# Mutating a nanobody against an I78 family peptidase inhibitor

The target is an I78 family peptidase inhibitor from Rhodospirillum rubrum: PPTVEAESLPIASPTACGAASLEDRVGGPLLPSGTPDPTDGPFLRLSDLPQPHRILVPGAFATEDFRPDRLNVHLDSLGRVARLTCG

The starting nanobody, numbered sequentially like the target: QVQLVESGGGLVQAGGSLRLSCTASGRTSGIVLMAWFRQAPGKEREFLATVFWLTGVTYYMDSVKGRFTISRDKGKNTVYLQMDSLKPEDTAVYYCTAEDSERPYTKYWGQGTQVTVSS

Modelled complex:
């Protein structure tokens, strides 16, 4: 299927994939399973993300297939969660 | 399935350096990140650093930031841990991990490689 830059993806309501319930984690690192909680601030673990999901990094291209129940986890250049979208 | 094999451990004097390697084989296309953990005798397993596979973006625990560097070579399916300014407290078994977020989510562990830092 065609691809576009991740920033251009069509998106669904943030409740469709669980993004709304995770909004308070934005700004924090995406961590491996089995890691300690950071002493303060938000975080997510890869193992705790709703399925289906995909991880999108700066400058990445992604398919335009639309899945309203798929969580897109957008990371910044420091590996922190920049935003969460459904699509 | 994914198999992870660590290498590069050994005995080193305090202040020295070691580079650990971990090569992934098998069905590796779904790997999102690789990471290093360690476990010292009598202590709980400790996360050290992770690298995201597609871009090389890294995250480190404060305890090792500045001394340890994680990196990867996608062409060799290999992640590295460069450990500098080693201390006796760094003595541990070092484990490589990989996490695959394809359905189903799976975490893989290597067998571990021993690092011993003598004073």
């Amino acid at each position: 299927p065609p691809t576009v830059e991740a920033e251009s993806l069509p998106i669904a309501s943030p409740t469709a994939c669980g993004a709304a319930s995770l909004e308070d984690r934005v700004g924090g690192p995406l961590l491996p399973s089995g890691t300690p909680d950071p002493t303060d601030g938000p975080f997510l673990r890869l193992s705790d993300l709703p399925q289906p999901h995909r991880i999108l990094v700066p400058g990445a291209f992604a398919t335009e297939d639309f899945r309203p129940d798929r969580l897109n986890v957008h990371l910044d250049s420091l590996g922190r969660v920049a935003r969460l979208t459904c699509g | 399935q994914v198999q992870l094999v660590e290498s590069g451990g050994g005995l080193v004097q305090a202040g020295g350096s070691l580079r650990l390697s971990c090569t992934a084989s098998g069905r590796t296309s779904g790997i999102v990140l690789m990471a290093w953990f360690r476990q010292a005798p009598g202590k709980e397993r400790e996360f050290l650093a992770t690298v995201f596979w597609l871009t090389g973006v890294t995250y480190y625990m404060d305890s090792v930031k500045g001394r340890f560097t994680i990196s990867r070579d996608k062409g060799k399916n290999t992640v590295y841990l460069q450990m500098d300014s080693l201390k006796p407290e760094d003595t541990a078994v070092y484990y490589c991990t990989a996490e695959d977020s394809e359905r189903p989510y799976t975490k893989y562990w290597g067998q571990g490689t021993q690092v011993t830092v003598s004073s």

All structures and binding effects described here were computed, and none were measured.

## Mutant 1

The first mutant changed the binder's threonine 50 and threonine 58 to phenylalanine, and glutamate 99 to isoleucine. Thr50 had rested on target Pro32, while Thr58 grazed Leu78. Glu99 had touched target Pro32 and Leu46 and hydrogen-bonded to the Ser33 backbone.

For predicted binding, the combination was very harmful, and the starting sequence remained the working design. No reliable pose emerged. Isoleucine cannot make glutamate's hydrogen bond, but the bulky rings may also have contributed.

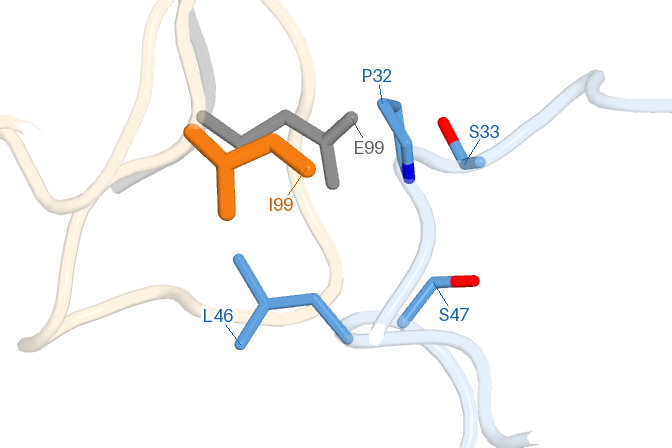
Glutamate 99 to isoleucine, overlaid on the earlier pose near target Pro32, Ser33 and Leu46, with the old side chain gray, the new one orange and the target blue. The close-ups each come from a single predicted structure, whose polar contacts are dashed; some don't hold up in repeat predictions, and the text doesn't count them.

## Mutant 2

Next came leucine 54 to alanine and threonine 55 to leucine in CDR2, with aspartate 100 to serine in CDR3. Only Thr55 had held a steady contact, against target Val57.

These mutations rendered the binder far more potent in the prediction, and this became the working design. Leu55 kept the contact with target Val57, while Ala54 brushed that residue and Ser100 brushed target Leu46. Leucine may suit the greasy valine better than threonine did, though no mutation was tested alone.

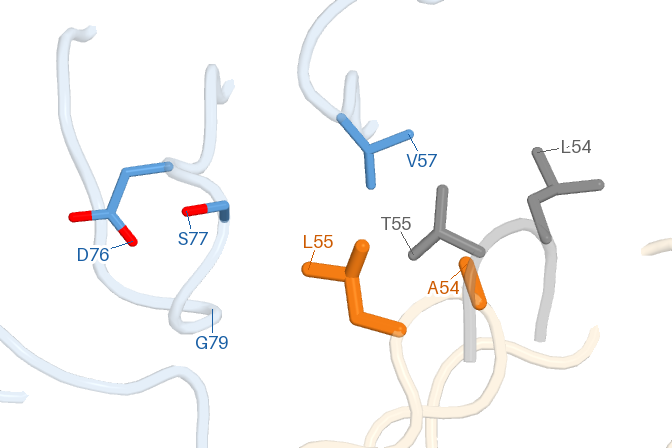
Threonine 55 to leucine and leucine 54 to alanine, near target Val57 and Ser77.

## Mutant 3

Glutamate 102 to aspartate shortened a CDR3 side chain that had only skimmed target Gln51.

For this variant, binding probably persisted unchanged, so the working design stayed. Asp102 found no steady partner, suggesting the original contact mattered little.

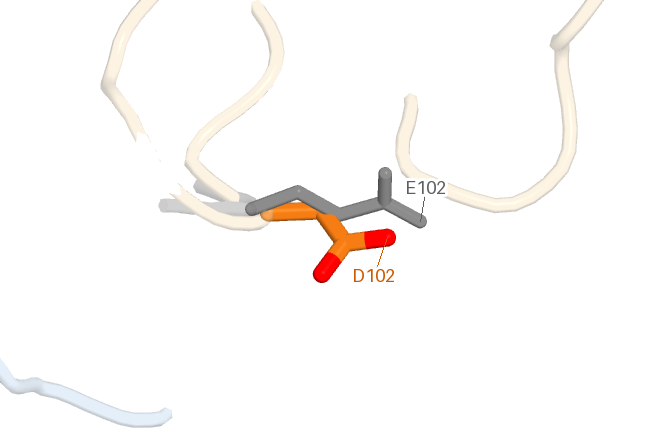
Glutamate 102 to aspartate, with no target residue close enough to draw.

## Mutant 4

This mutant paired tyrosine 59 to tryptophan with tyrosine 105 to aspartate. Tyr59 had leaned on target Leu31. Tyr105, in CDR3, had covered target Leu46 and Ser47 and hydrogen-bonded to Ser33.

Placed in the working design, the pair shifted predicted binding very unfavorably and was dropped. Trp59 still reached target Leu31, but Asp105 merely grazed Ser47. A short, charged side chain seemed a poor replacement for a ring beside leucine.

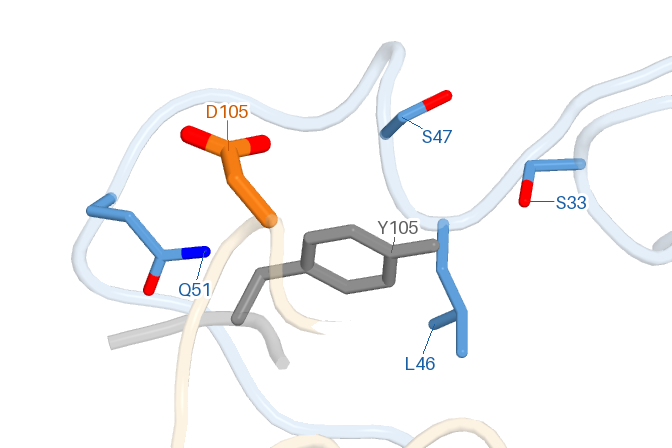
Tyrosine 105 to aspartate, near target Ser33, Leu46 and Ser47.

## Mutant 5

Tyrosine 59 to glutamate replaced the CDR2 ring lying against target Leu31.

For modelled binding, this was harmful, and the tyrosine stayed. Glu59 made no lasting contact, and binder Leu33 also lost target Leu31. That hydrophobic spot probably had little use for a carboxylate.

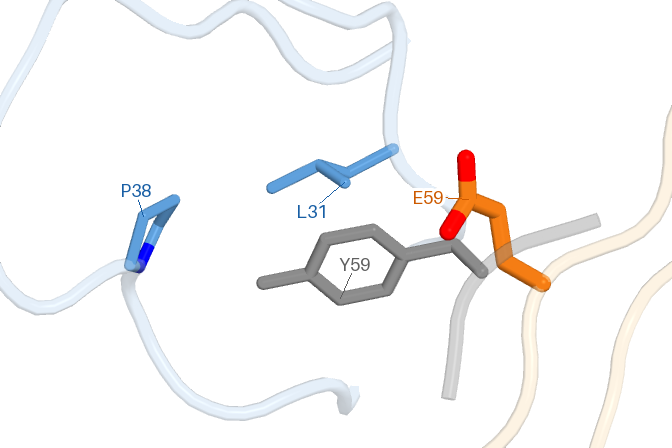
Tyrosine 59 to glutamate, near target Leu31 and Pro38.

## Mutant 6

Threonine 50 and phenylalanine 52 both became isoleucine, and glutamate 102 became tyrosine. Thr50 had touched target Pro32, and Glu102 had skimmed Gln51. Phe52 had spanned target Leu30, Ile55, Val57 and Leu75.

The trio left the binder neither more nor less potent in the model and was not kept. Ile50 held target Pro32, Ile52 retained only Leu30, and Tyr102 had no steady partner. Apparently the broad reach of binder Phe52 was dispensable, although new framework contacts with target Pro32 may have compensated.

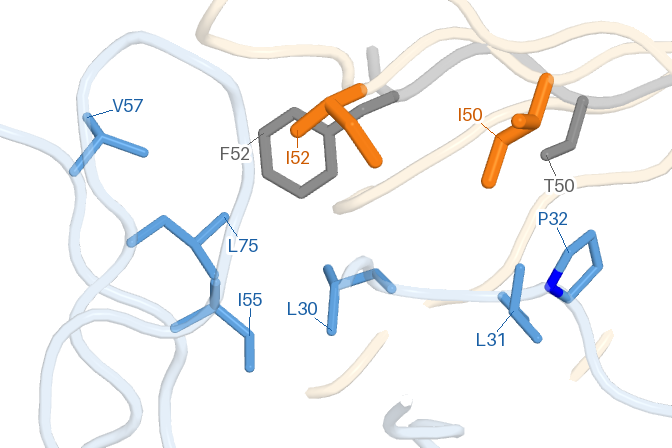
Phenylalanine 52 and threonine 50 to isoleucine, near target Leu30, Pro32 and Leu75.

## Mutant 7

Serine 101 to alanine accompanied tyrosine 105 to asparagine. Ser101 had sat against target Leu46 and His53, and Tyr105 against Leu46 and Ser47, with its bond to Ser33.

For this variant, binding probably deteriorated, and it was set aside. Ala101 lost steady contact. Asn105 hydrogen-bonded to the target's Leu46 backbone but gave up the ring's packing and the Ser33 bond. Either mutation could have been responsible.

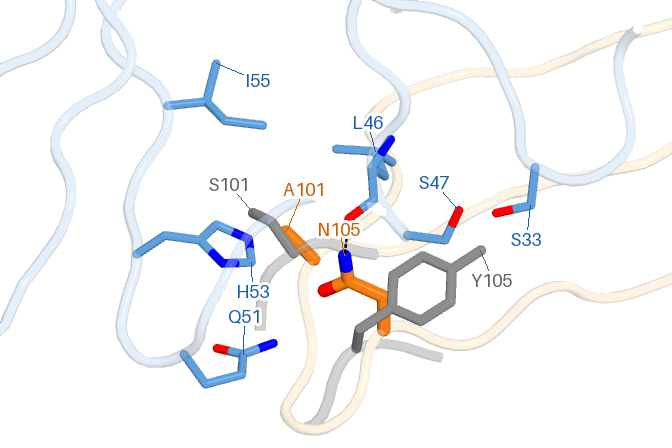
Tyrosine 105 to asparagine and serine 101 to alanine, near target Ser33, Leu46 and His53.

## Mutant 8

Tyrosine 59 to tryptophan returned by itself, enlarging the ring on target Leu31.

In the working design, it shifted computed binding unfavorably and was discarded. Trp59 touched target Leu31 and Thr35, but binder Leu33, Phe47 and Phe52 each lost a contact, so the larger ring may have unsettled its neighbors. The milder loss than in mutant 4 suggested that Asp105 had added harm there.

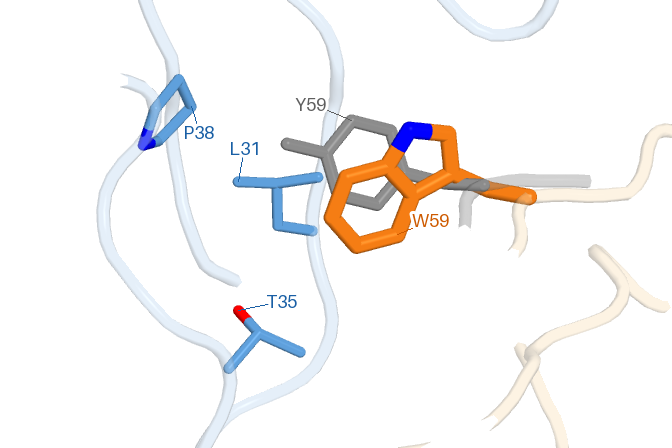
Tyrosine 59 to tryptophan, near target Leu31 and Thr35.

## Mutant 9

Leucine 55 to tyrosine came with tyrosine 105 to phenylalanine. Leu55 had packed against target Val57, and the Tyr105 ring had met Leu46 and Ser47 while its hydroxyl bonded to Ser33.

For predicted binding, the pair was severely harmful and went no further. Tyr55 reached target Val57 and Ala60, while Phe105 kept only Leu46. The missing hydroxyl was a plausible cause, but so was the extra bulk at binder position 55.

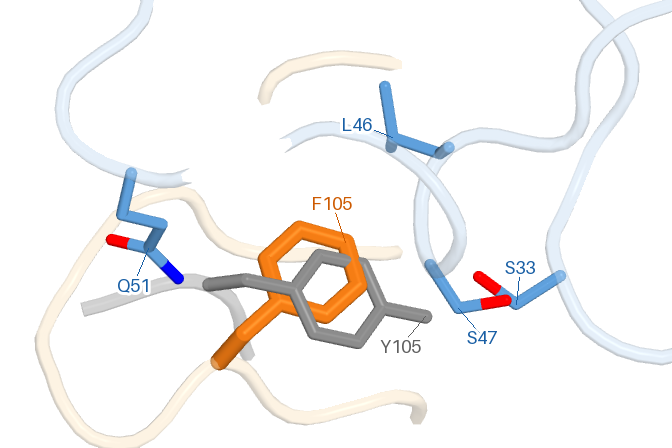
Tyrosine 105 to phenylalanine, near target Ser33, Leu46 and Ser47.

## Mutant 10

The binder's valine 32 and valine 57 both became alanine, and alanine 54 became tyrosine. The valines had touched target Leu46 and Leu78, respectively, and Ala54 had brushed target Val57.

Modelled potency neither rose nor fell, so nothing was carried forward. Ala32 only grazed target Leu46, Ala57 still met Leu78, and Tyr54 had no stable contact. These positions seemed tolerant, unless opposing effects cancelled.

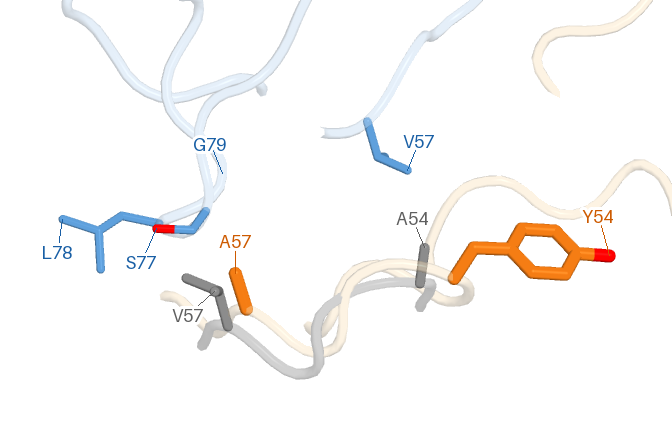
Binder valine 57 to alanine and alanine 54 to tyrosine, near target Val57 and Leu78.

## Mutant 11

Here the binder's leucine 55 and valine 57 became asparagine, and tyrosine 105 became histidine. The first two had rested on target Val57 and Leu78, while Tyr105 engaged Ser33, Leu46 and Ser47.

Binding probably deteriorated sharply for this variant, and the working design stood. Asn55 stayed on target Val57, Asn57 moved to Ser77, and His105 kept its packing without the Ser33 bond. That loss, or polar amides facing greasy residues, could explain the drop.

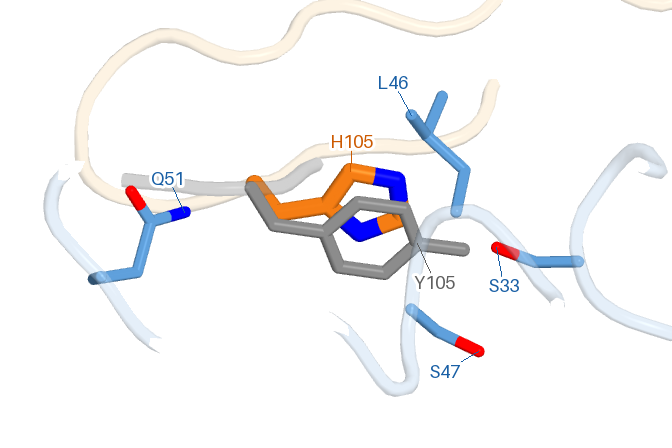
Tyrosine 105 to histidine, near target Ser33, Leu46 and Ser47.

## Mutant 12

Leucine 33 to tryptophan, in CDR1, joined tyrosine 105 to threonine. Leu33 had lain against target Leu31 and Pro32, and Tyr105 had bridged Ser33 to Leu46 and Ser47.

Together they shifted expected binding very unfavorably and were rejected. Trp33 added target Leu30 and Leu46, while Thr105 touched Leu46 and hydrogen-bonded to Gln51. Once again a large loss coincided with losing the tyrosine's bond to target Ser33, leaving tryptophan's own effect unclear.

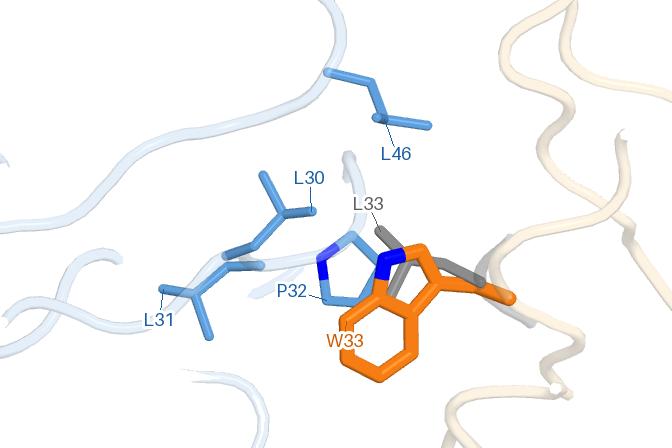
Leucine 33 to tryptophan, near target Leu30, Leu31, Pro32 and Leu46.

## Mutant 13

Alanine 54 to tryptophan was combined with proline 104 to asparagine. The old residues had lightly touched target Val57 and Gln51, respectively.

For computed binding, this was harmful, and neither was retained. Trp54 settled on target Val57 as binder Phe52 lost it, and Asn104 still skimmed target Gln51. The contacts gave no clear explanation, though removing proline may have loosened CDR3.

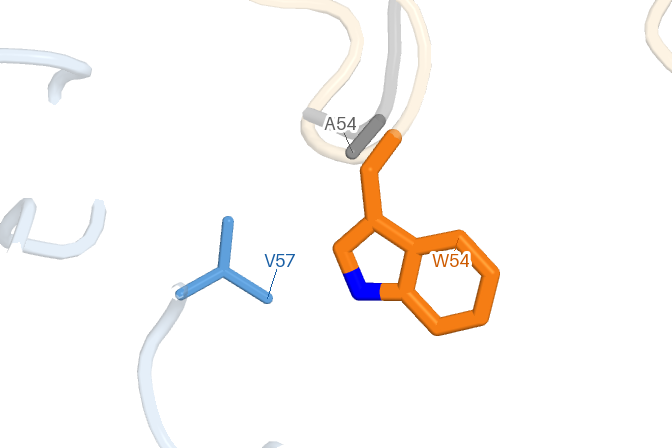
Alanine 54 to tryptophan, near target Val57.

## Mutant 14

This mutant changed leucine 33 to glutamate, phenylalanine 52 to leucine and tyrosine 59 to serine. Leu33 and Tyr59 had shared target Leu31, with Leu33 also on Pro32. Phe52 had covered target Leu30, Ile55, Val57 and Leu75.

The mutations rendered the binder far less potent in the prediction and were dropped. No dependable pose was found. A charge and a small polar group around target Leu31 were plausible culprits.

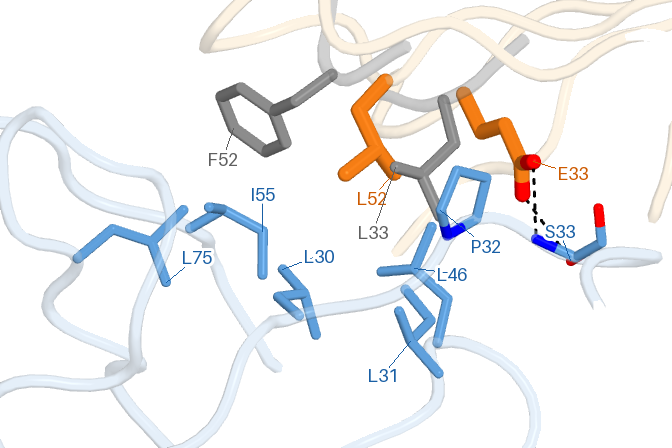
Phenylalanine 52 to leucine and leucine 33 to glutamate, near target Leu30, Leu31 and Pro32.

## Mutant 15

Glutamate 99 to glycine came with arginine 103 to methionine. Glu99 had touched target Pro32 and bonded to the Ser33 backbone, while Arg103 grazed Gln51 and Pro52.

Binding probably deteriorated greatly, leaving the working design in place. As in mutant 1, which also lacked Glu99, there was no trustworthy pose. That cast suspicion on losing the glutamate without isolating it.

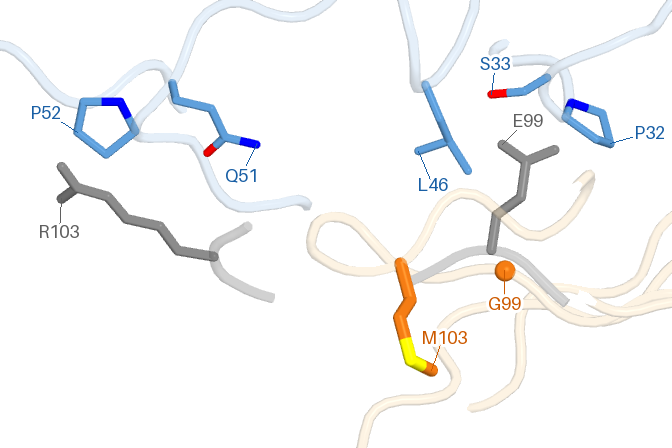
Glutamate 99 to glycine and arginine 103 to methionine, near target Pro32, Ser33 and Gln51.

## Mutant 16

Phenylalanine 52 to leucine was now tried alone, replacing the ring on target Leu30, Ile55, Val57 and Leu75.

It shifted predicted binding favorably and entered the working design. Leu52 kept only target Leu75, while binder Leu33 gained target Leu46 and binder Arg103 settled against target Gln51. The smaller side chain may have let the loops seat better. The result also pointed to the other two mutations as the trouble in mutant 14.

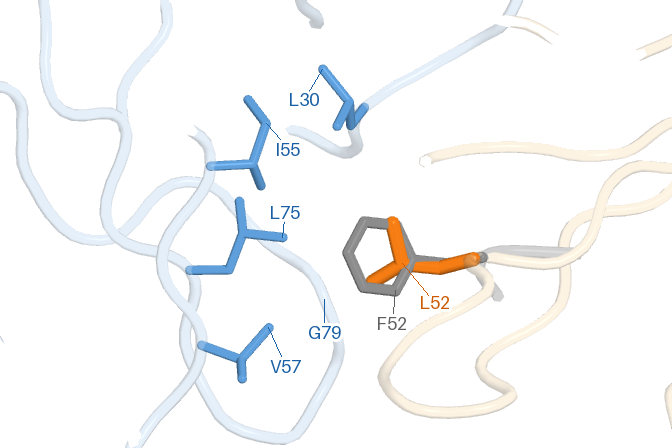
Phenylalanine 52 to leucine, near target Leu30, Ile55, Val57 and Leu75.

## Mutant 17

Leucine 33 to phenylalanine accompanied alanine 54 to leucine, the starting residue there. By now Leu33 touched target Leu30, Leu31, Pro32 and Leu46, and Ala54 touched target Val57.

For modelled binding, the pair was beneficial and became the working design. Both new residues kept the same partners, while binder Leu55 gained target Leu75 and binder Glu99 added a hydrogen bond to target Ser33. Larger hydrophobic side chains may have filled these sites more snugly, though the credit could not be divided.

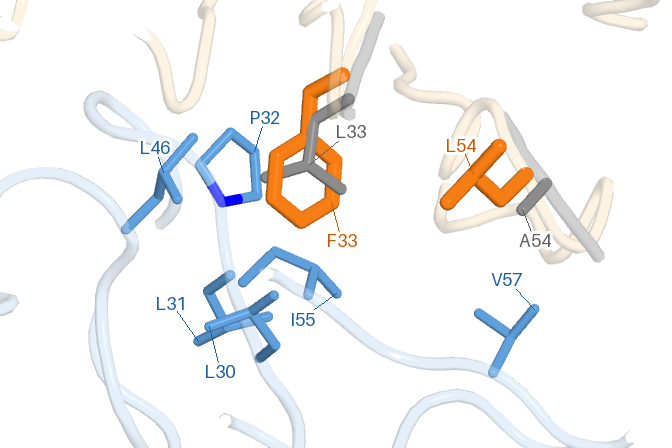
Leucine 33 to phenylalanine and alanine 54 to leucine, near target Leu31, Pro32, Leu46 and Val57.

## Mutant 18

The mutations were leucine 52 to tyrosine, tyrosine 59 to phenylalanine and serine 101 to glycine. Leu52 had met target Leu75, Tyr59 now rested on Thr35, and Ser101 had skimmed Gln51, His53 and Ile55.

They rendered the binder less potent in the model and were not adopted. Tyr52 touched target Leu30 and Gly79 and bonded to the Leu30 backbone. Phe59 kept target Thr35, and the Gly101 backbone bonded to Gln51 and His53. However, target Leu75 lost both its partners at binder positions 52 and 55, which may have outweighed the new bonds.

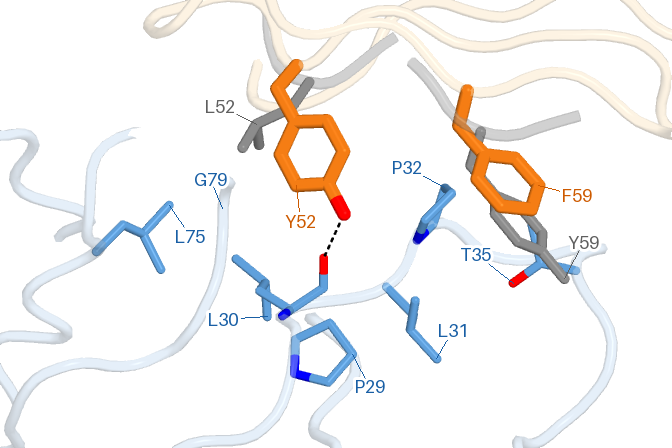
Leucine 52 to tyrosine and tyrosine 59 to phenylalanine, near target Leu30, Thr35 and Leu75.

## Mutant 19

Glutamate 99 to alanine trimmed a residue that had packed against target Pro32 and hydrogen-bonded to both the backbone and side chain of Ser33.

For this variant, binding probably deteriorated, so the glutamate stayed. Ala99 only brushed target Leu46. The lost hydrogen bonds were the likely cause, consistent with mutants 1 and 15.

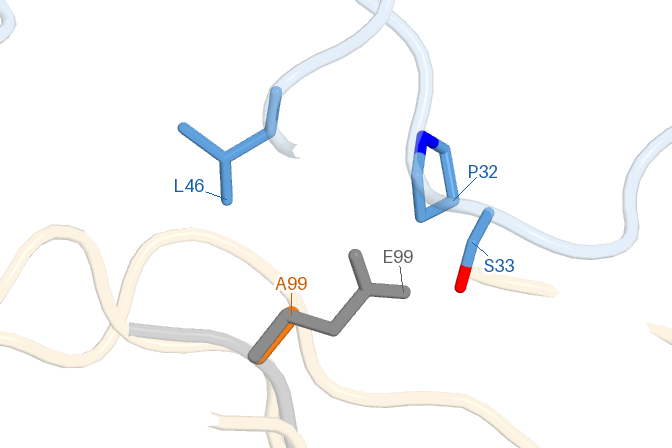
Glutamate 99 to alanine, near target Pro32, Ser33 and Leu46.

## What the target wants

The best design was mutant 17, predicted to bind far better than the start. It carried leucine 33 to phenylalanine, phenylalanine 52 to leucine, threonine 55 to leucine and aspartate 100 to serine.

Its sequence was: QVQLVESGGGLVQAGGSLRLSCTASGRTSGIVFMAWFRQAPGKEREFLATVLWLLGVTYYMDSVKGRFTISRDKGKNTVYLQMDSLKPEDTAVYYCTAESSERPYTKYWGQGTQVTVSS

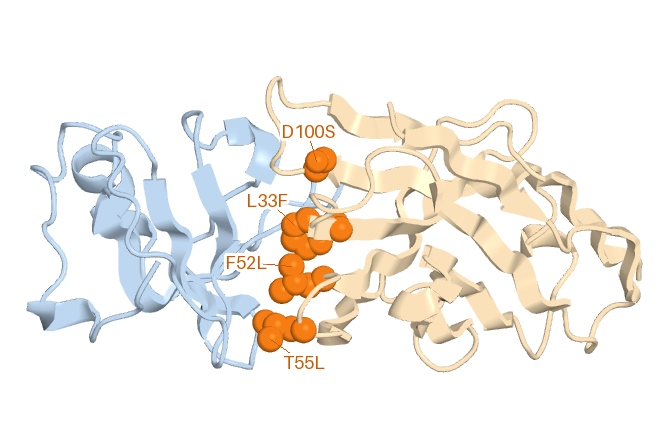
The final complex, with the target pale blue, the binder pale orange and side chains differing from the start as orange spheres.

The predictions favored a polar grip on the target's Ser33 loop, supplied by binder Glu99, Tyr105 and Lys107. Glu99 had the most direct support. Every mutant lacking Tyr105 also fared worse, although each carried other mutations, and Lys107 was never varied.

Around that grip, the predictions favored hydrophobic packing. Binder Phe33 covered target Leu30, Leu31, Pro32 and Leu46, while leucines at binder positions 52, 54 and 55 met the patch around target Val57 and Leu75. At binder position 59, tyrosine beat both glutamate and tryptophan. Binder position 102 appeared forgiving.

The modelled results argued against giving up hydrogen bonds to target Ser33, placing charged or polar side chains against the greasy patches, and adding bulk merely to touch more of the target.